# Fitting an antibody to an HPt domain

Let's begin with a leucine. It sits at the end of a helix on our target, an HPt domain-containing protein from a Gammaproteobacteria bacterium, and both chains of our antibody Fv gather around it. Every structure we discuss is a computer prediction, and every outcome is calculated from its interface, not measured.

Here is the target: MEGRPLDSVLDSEALDTIKSLEQPGTPSLLKRVIDTYLETSAPLVETISRSTQEKNAEDLLQSSHSLKSSSANVGAKRLAGLCAELESFARDEQLDDLVGRAEVVSKEYGLVVEALQVELSNIQE

Here is our starting antibody: VH: EVQLVQSGAEVKKPGESLKISCKGSGYDFTEYPTGWVRQMPGKGLEWMGIIIPALDFIRYSPSFQGQVTISADKSISTAYLQWSSLKASDTAMYYCARAELPTNALDFWGQGTLVTVSS VL: DIQMTQSPSSLSASVGDRVTITCRASQSISSSLNWYQQKPGKAPKLLIYAASTLQSGVPSRFSGSGSGTDFTLTISSLQPEDFATYYCQQNYKAPYTFGQGTKVEVK

Predicted starting complex, target first:
């Protein structure tokens, strides 16, 4: 999806739910959630790309499952959906011609990272 | 096939310690918050707090802050609720439940653990 | 803390009745309101989240409405399995407080 506005990449309801747990006078939970996502998600995207090239069903299943879950948690619904499709293909061991799908994941991930970095810049501590 | 299975009923005396458990299965336990809810006999539901295991994050209701300890062991997909010194007023049913994001609604519940504290 | 007040505390109804339960928040919670059903001896069950969204597997006779401070759970035609206690809960700001409950009893 080319030309998507950044404010449509993340579900704001997911971010608001994270904020609802925050306690005044403590470090931002939202910042912690985003930082953790950014630290852990890049290796998962790399593993997805490599696993589709190498047709490694186990690595694809594990990495797509993990990225699906973490992306849903930060409101990245489209990325989570793309990962769910790869997870399904990996579970069924239908690994033919998935490199293109992994490229779409990488492109959407780039948008998610950019949107989350905007969210980080808006957090004052 | 999401399930939360809690440890069995407990009969305790005041002053004793207790740790009850809640094991999640059929989902990635570490990615979902787990909440704890108390129900005193004949009374309504009380939100005690929530843990997000992936973040080692815990938020207590002020009414329970310092009264109980919420924790988790990610390696066995289990959340815990713990008292260092039980009181008779701790007699209640205790539920764990999974919180779904982004809604944070409690979408799957354990069967409950009845804790009875009497001398 | 946000206080949630349910009305009525109990009601008697017959199968087929339209049942309405209200929940009022002490401050605006936007649409961050959940409804749960609890039958005797059982764990609560999520019915409605985000004020009006039906949880998967919940019969369409259940509906939720409202935003801000005033919310309503409606059962359009009460069935025998609907005799239970109903709780609202806000998840706008922790602590995620529950209402005191509404018991729906056989008339």
């Amino acid at each position: 999806m080319e030309g998507r506005p950044l404010d449509s990449v993340l579900d704001s309801e997911a971010l608001d739910t994270i904020k609802s747990l925050e306690q005044p006078g403590t470090p931002s939970l939202l910042k912690r959630v985003i930082d953790t996502y950014l630290e852990t998600s890049a290796p998962l995207v790399e593993t997805i790309s490599r696993s589709t090239q190498e047709k490694n069903a186990e690595d694809l299943l594990q990495s797509s499952h993990s990225l699906k879950s973490s992306s849903a948690n930060v409101g990245a619904k489209r990325l989570a959906g793309l990962c769910a499709e790869l997870e399904s293909f990996a579970r069924d061991e239908q690994l033919d011609d998935l490199v293109g799908r992994a490229e779409v994941v990488s492109k959407e991930y780039g948008l998610v990272v950019e949107a989350l970095q905007v969210e980080l810049s808006n957090i004052q501590e | 096939e999401v399930q939360l299975v809690q440890s069995g009923a407990e009969v305790k005396k005041p002053g004793e310690s207790l740790k009850i458990s809640c094991k999640g299965s059929g989902y990635d336990f570490t990615e979902y918050p787990t909440g704890w809810v108390r129900q005193m006999p004949g009374k309504g539901l009380e939100w005690m707090g929530i843990i997000i295991p992936a973040l080692d994050f815990i938020r207590y209701s002020p009414s329970f802050q310092g009264q109980v300890t919420i924790s988790a062991d990610k390696s066995i997909s289990t959340a815990y609720l713990q008292w260092s010194s039980l009181k008779a007023s701790d007699t209640a049913m205790y539920y764990c439940a999974r919180a779904e994001l982004p809604t944070n609604a409690l979408d799957f519940w354990g069967q409950g653990t009845l804790v009875t504290v009497s001398s | 803390d946000i206080q949630m007040t349910q009305s009525p505390s109990s009601l008697s109804a017959s199968v087929g009745d339209r049942v309405t339960i209200t929940c009022r928040a002490s401050q605006s919670i936007s649409s961050s309101l959940n409804w749960y059903q609890q039958k005797p001896g059982k764990a609560p069950k999520l019915l409605i989240y985000a004020a009006s969204t039906l949880q998967s597997g919940v019969p369409s006779r259940f509906s939720g409405s409202g935003s801000g401070t005033d919310f309503t759970l409606t059962i359009s035609s009460l069935q025998p399995e609907d005799f239970a206690t109903y709780y609202c809960q806000q998840n706008y700001k922790a602590p995620y407080t529950f209402g005191q409950g509404t018991k729906v009893e056989v008339k």

Numbering runs sequentially along each chain. Our leucine is target L21, which meets heavy-chain I50 and F57 and light-chain A94 and Y96. Each trial builds on the best design so far, the current lead.

## 1. Light-chain N91D, Y92L and A94V

We start in CDR-L3. Light-chain N91 and Y92 only graze target S20, while A94 makes a backbone-to-backbone hydrogen bond with it and rests against target L21.

Predicted affinity decreases sharply, so we keep the starting design. Light-chain V94 still meets the leucine, but the backbone bond is gone, and D91 and L92 offer no firm contact. A branched side chain may push the loop away, though we cannot separate the swaps.

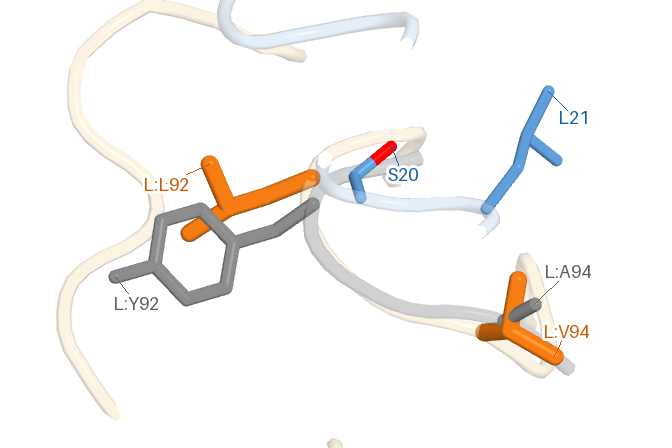
Light-chain A94V and Y92L, old side chains in gray and new in orange, appear with target S20 and L21 in blue. Dashes in these pictures mark polar contacts in a single prediction; only those that persist from model to model count as bonds in the text.

## 2. Heavy-chain R59Y and N104F

Heavy-chain R59, in CDR-H2, lies against target Q23, and heavy-chain N104, in CDR-H3, against target T17. Both become aromatic.

The result is a decrease in predicted affinity. Each ring keeps the old partner and also reaches target L21, so the contacts alone don't explain it. Perhaps these polar neighbors prefer the original polar groups.

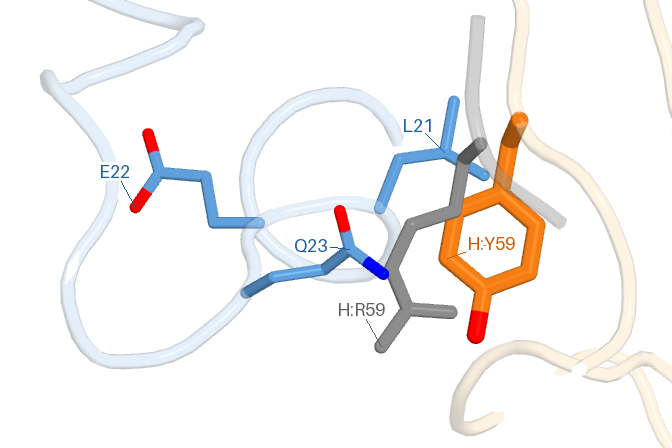
Heavy-chain R59Y is shown with target L21, E22 and Q23.

## 3. Heavy-chain D28I

Now to CDR-H1, where heavy-chain D28 has no lasting contact with the target.

With isoleucine there, predicted affinity increases, and this becomes the current lead. The new side chain leans on target H65, and heavy-chain E31 gains hydrogen bonds to target H65 and S69. The benefit probably comes from added packing and a better-seated loop.

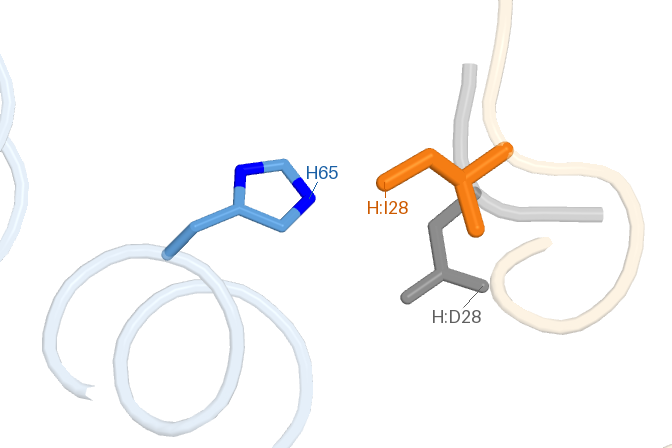
Heavy-chain D28I appears beside target H65.

## 4. Heavy-chain T103D, light-chain K93R and Y96F

Heavy-chain T103 brushes target E13 and T17, and light-chain K93 brushes target S20. Light-chain Y96 hydrogen-bonds to that serine and touches target L21.

Here predicted affinity decreases steeply. Light-chain F96 keeps its packing but has no hydroxyl for the bond, and the other new residues remain peripheral. Farther off, heavy-chain E31 loses its bonds to target H65 and S69. These losses may add up, but we can't blame any one swap.

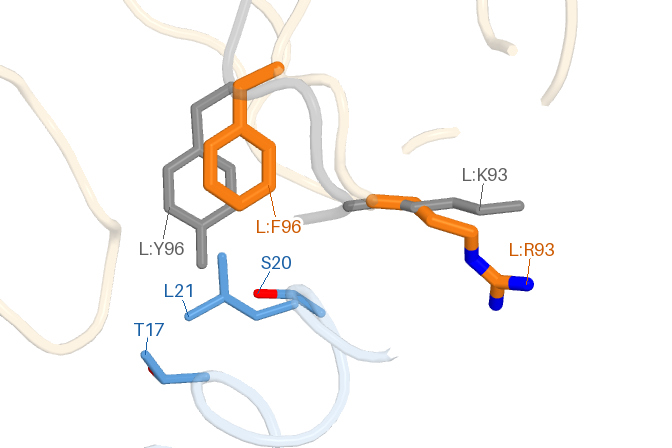
Light-chain Y96F and K93R are drawn with target T17, S20 and L21.

## 5. Heavy-chain F57V and R59Y

In CDR-H2, heavy-chain F57 lies across target L21 and L29. Heavy-chain R59 touches target Q23 and, in the current lead, bonds to the backbone of target L21.

We see a large decrease in predicted affinity. The antibody can no longer be placed reliably, so there are no new contacts to read. Valine is plausibly too short to span the leucines, and losing the arginine may compound that.

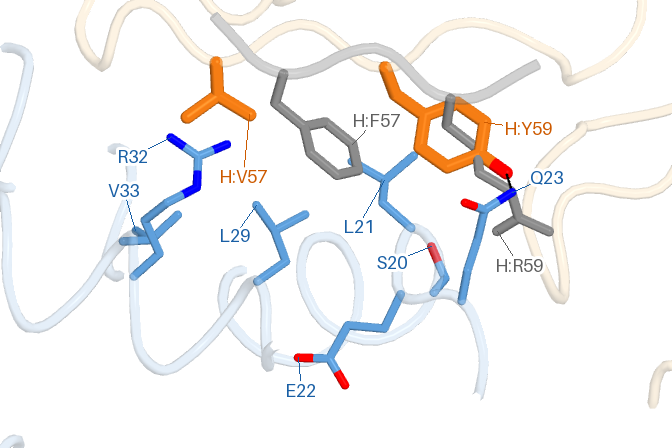
Heavy-chain F57V and R59Y appear among target residues including L21, Q23 and L29.

## 6. Heavy-chain L55I

Heavy-chain L55, also in CDR-H2, sits against target V33 and T36, with its backbone bonded to target R32.

Predicted affinity holds about steady, and leucine stays. Isoleucine keeps the bond and target T36 but lets go of V33, while the backbone of heavy-chain D56 gains a bond to target R32. That looks like an even trade.

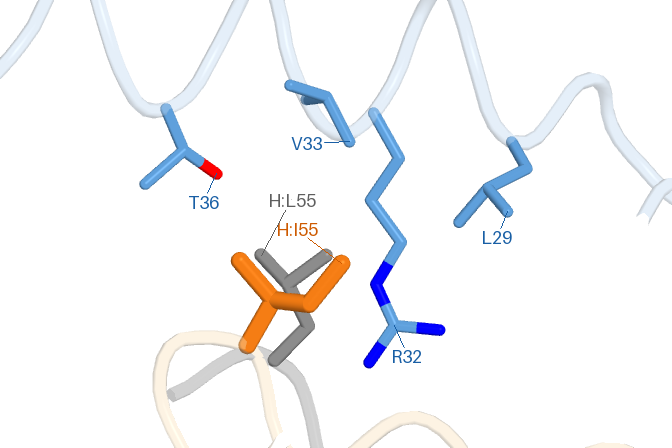
Heavy-chain L55I is shown with target L29, R32, V33 and T36.

## 7. Heavy-chain P102H and light-chain S32R

Heavy-chain P102, in CDR-H3, touches target A14 and bonds through its backbone to target T17. Light-chain S32, in CDR-L1, has no regular partner.

Predicted affinity increases, and we carry both swaps forward. The histidine keeps proline's contacts, reaches target A72 and hydrogen-bonds to target N73. The arginine forms a salt bridge with target E13, bonds to its backbone and to target T17, and lies along D16 and T17. Heavy-chain I52 and L101 gain hydrophobic contacts too. A long, positive side chain seems well matched to this acidic stretch of helix, although either swap could be responsible.

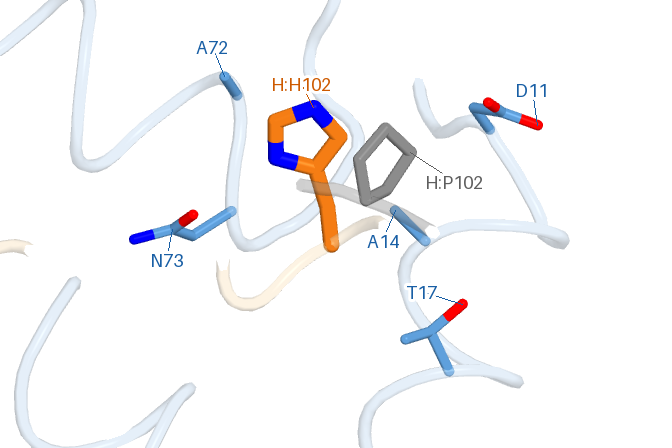
Heavy-chain P102H appears with target D11, A14, T17, A72 and N73.

## 8. Heavy-chain R59L and N104I, light-chain R32K

By now heavy-chain R59 bonds to the backbone of target L21 and E22. Heavy-chain N104 rests on target T17, and light-chain R32 engages target E13, D16 and T17.

Together, these swaps decrease predicted affinity. Lysine preserves the salt bridge and hydrogen bonds but not the packing. Heavy-chain I104 still touches target T17, while heavy-chain L59 packs without bonding, and some contacts elsewhere fall away. The likely lesson is that arginine supplies shape and hydrogen bonds as well as charge.

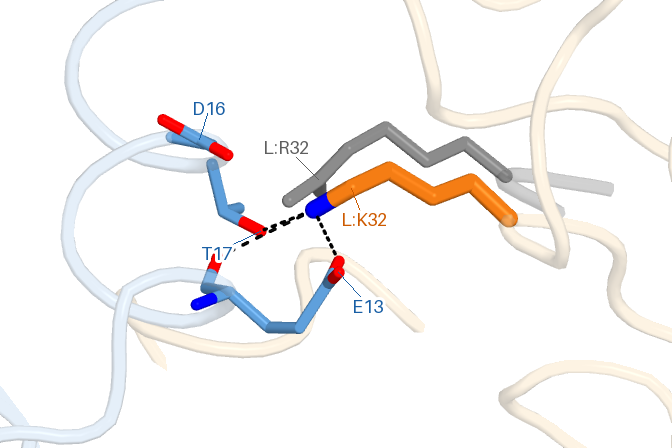
Light-chain R32K is drawn with target E13, D16 and T17.

## 9. Heavy-chain I28M and F57Y, light-chain K93S

Heavy-chain I28 now only skims target H65, as light-chain K93 does target S20. Heavy-chain F57 covers target L21 and L29.

There is little change in predicted affinity, so the current lead stands. Tyrosine keeps target L29 and bonds to the L21 backbone, while methionine and serine make only glancing contact. Heavy-chain E31 and R59 lose bonds to target H65 and E22, respectively, which may cancel any gain.

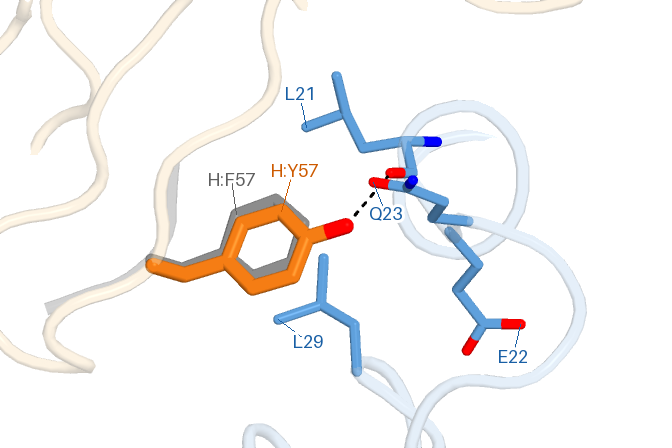
Heavy-chain F57Y appears with target L21, E22, Q23 and L29.

## 10. Light-chain Y96K

Recall that light-chain Y96 bonds to target S20 and touches target L21. What happens with lysine?

Predicted affinity stays about level, and we keep tyrosine. Lysine leaves the leucine but both bonds to and presses against the serine, which apparently compensates.

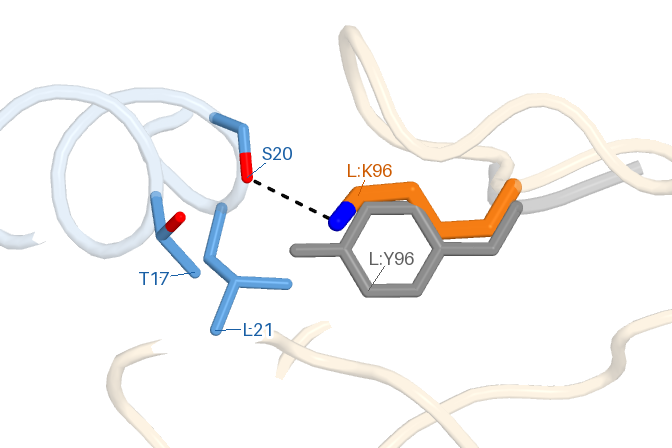
Light-chain Y96K is shown with target T17, S20 and L21.

## 11. Heavy-chain T103D

Heavy-chain T103 just grazes target T17, and this time aspartate comes alone.

The swap leaves predicted affinity essentially unchanged and is not kept. Aspartate grazes the same threonine, with minor gains and losses elsewhere. This position seems too peripheral for the charge to matter much.

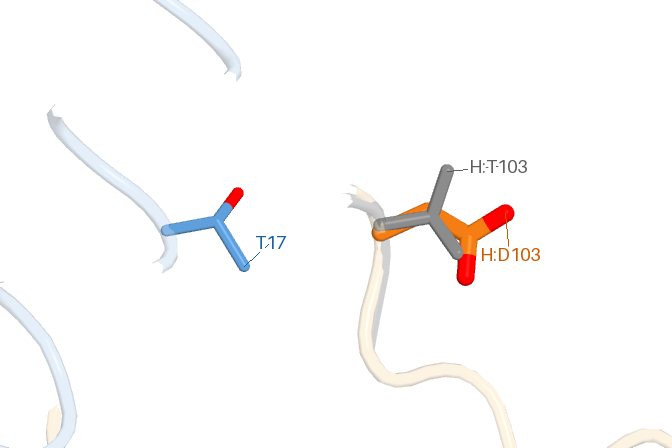
Heavy-chain T103D appears beside target T17.

## 12. Heavy-chain E31Y and T103L, light-chain Y96F

Heavy-chain E31 hydrogen-bonds to target H65, heavy-chain T103 skims target T17, and light-chain Y96 holds target S20 and L21.

We get an increase in predicted affinity, and all three swaps enter the current lead. Heavy-chain Y31 gives up the histidine bond, lies over target S66 and S69, and bonds through its backbone to target N73. Heavy-chain L103 stays marginal. Light-chain F96 packs against target S20 and L21, while heavy-chain N104 takes over bonding to the serine. That handoff may cover for the missing hydroxyl while the new tyrosine adds surface, but no swap is isolated.

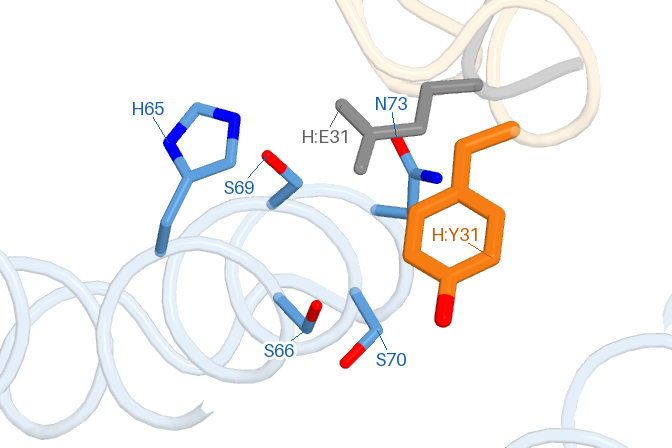
Heavy-chain E31Y is drawn with target H65, S66, S69, S70 and N73.

## 13. Heavy-chain I28T and light-chain R32H

Heavy-chain I28 now rests on target H65 and S66, and light-chain R32 spans target E13, D16 and T17.

Predicted affinity decreases. Threonine hardly reaches its partners, and histidine merely brushes target T17, with no salt bridge. It is probably too short and too weakly charged to replace arginine, though both swaps shed contacts. New CDR-H3 bonds to target N73 evidently don't make up the difference.

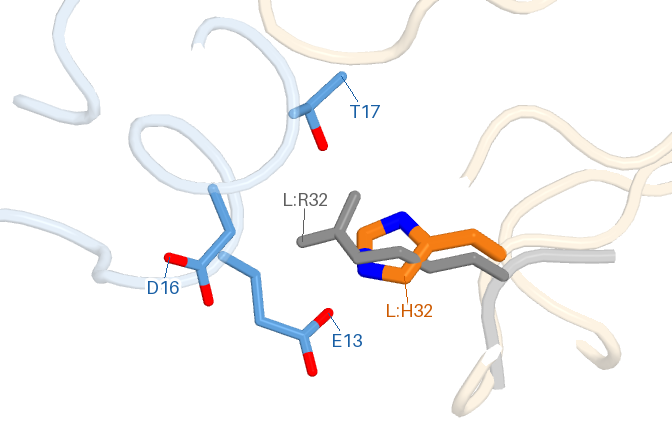
Light-chain R32H appears with target E13, D16 and T17.

## 14. Heavy-chain F29D and L55I

Heavy-chain F29, in CDR-H1, makes no sustained target contact. Heavy-chain L55 lies against target R32, V33 and T36.

This pair brings a decrease in predicted affinity. Isoleucine retains only target T36 and the backbone bond to target R32. Aspartate scarcely meets target S69, and its heavy-chain neighbors I28 and Y31 lose contacts, including the bond to target N73. Phenylalanine may be bracing the loop from within.

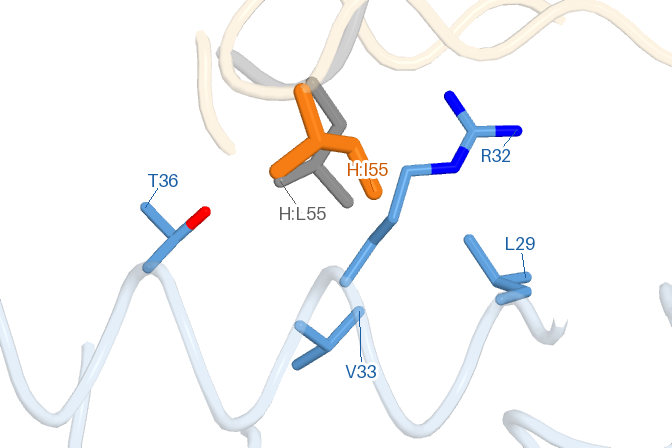
Heavy-chain L55I is drawn with target L29, R32, V33 and T36.

## 15. Heavy-chain L55I

Now heavy-chain L55, still against target R32, V33 and T36, changes by itself.

Predicted affinity barely moves, and the current lead stays. Isoleucine again keeps target T36 and the backbone bond, while heavy-chain F57 picks up packing on target R32. This points to heavy-chain F29D as the likely cause of the previous decrease.

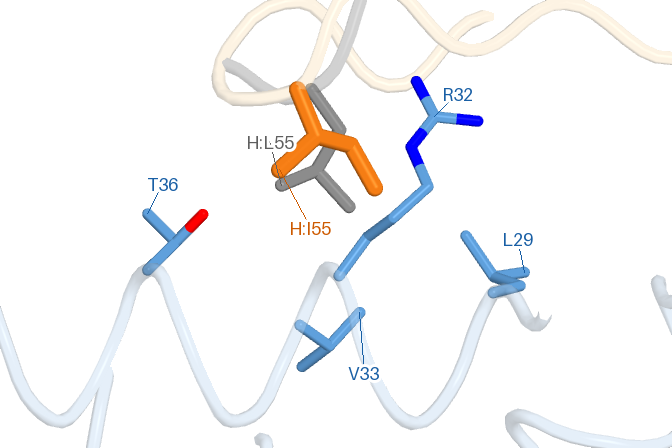
Heavy-chain L55I appears alongside target L29, R32, V33 and T36.

## What this target wants

Our best design comes from trial 12: VH: EVQLVQSGAEVKKPGESLKISCKGSGYIFTYYPTGWVRQMPGKGLEWMGIIIPALDFIRYSPSFQGQVTISADKSISTAYLQWSSLKASDTAMYYCARAELHLNALDFWGQGTLVTVSS VL: DIQMTQSPSSLSASVGDRVTITCRASQSISSRLNWYQQKPGKAPKLLIYAASTLQSGVPSRFSGSGSGTDFTLTISSLQPEDFATYYCQQNYKAPFTFGQGTKVEVK

It carries heavy-chain D28I, E31Y, P102H and T103L with light-chain S32R and Y96F, and its predicted affinity is far above that of the start.

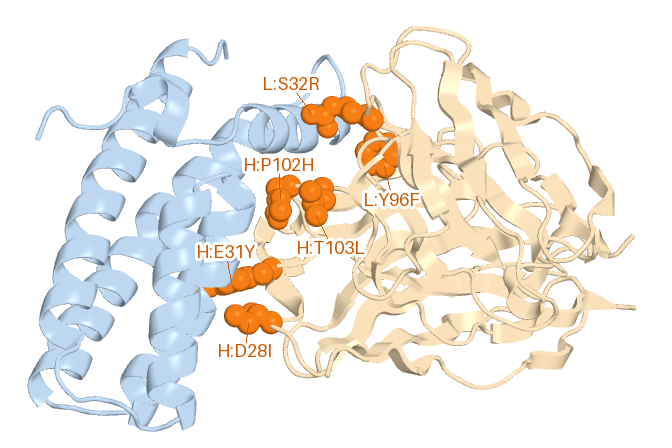
The final complex shows the target in pale blue and the binder in pale orange, with changed side chains as orange spheres.

So what do the predictions favor? They favor hydrophobic cover for target L21, L29 and V33: an aromatic ring at heavy-chain 57, leucine or isoleucine at heavy-chain 55, and leucine at heavy-chain 101, which goes untested. Beside target S20, they favor a small alanine at light-chain 94, while light-chain 96 is more forgiving, as is heavy-chain 103.

Around that core, they favor arginine at light-chain 32 for target E13, arginine at heavy-chain 59 for the target's backbone, and a polar asparagine at heavy-chain 104. Along the target helix from H65 to N73, they favor heavy-chain I28, Y31 and H102, though only the isoleucine's gain is shown alone.

The modelled losses, all from combined swaps, suggest what to avoid: shrinking the ring at heavy-chain 57, replacing either arginine, crowding the backbone bond at light-chain 94, or putting a charge in place of heavy-chain F29.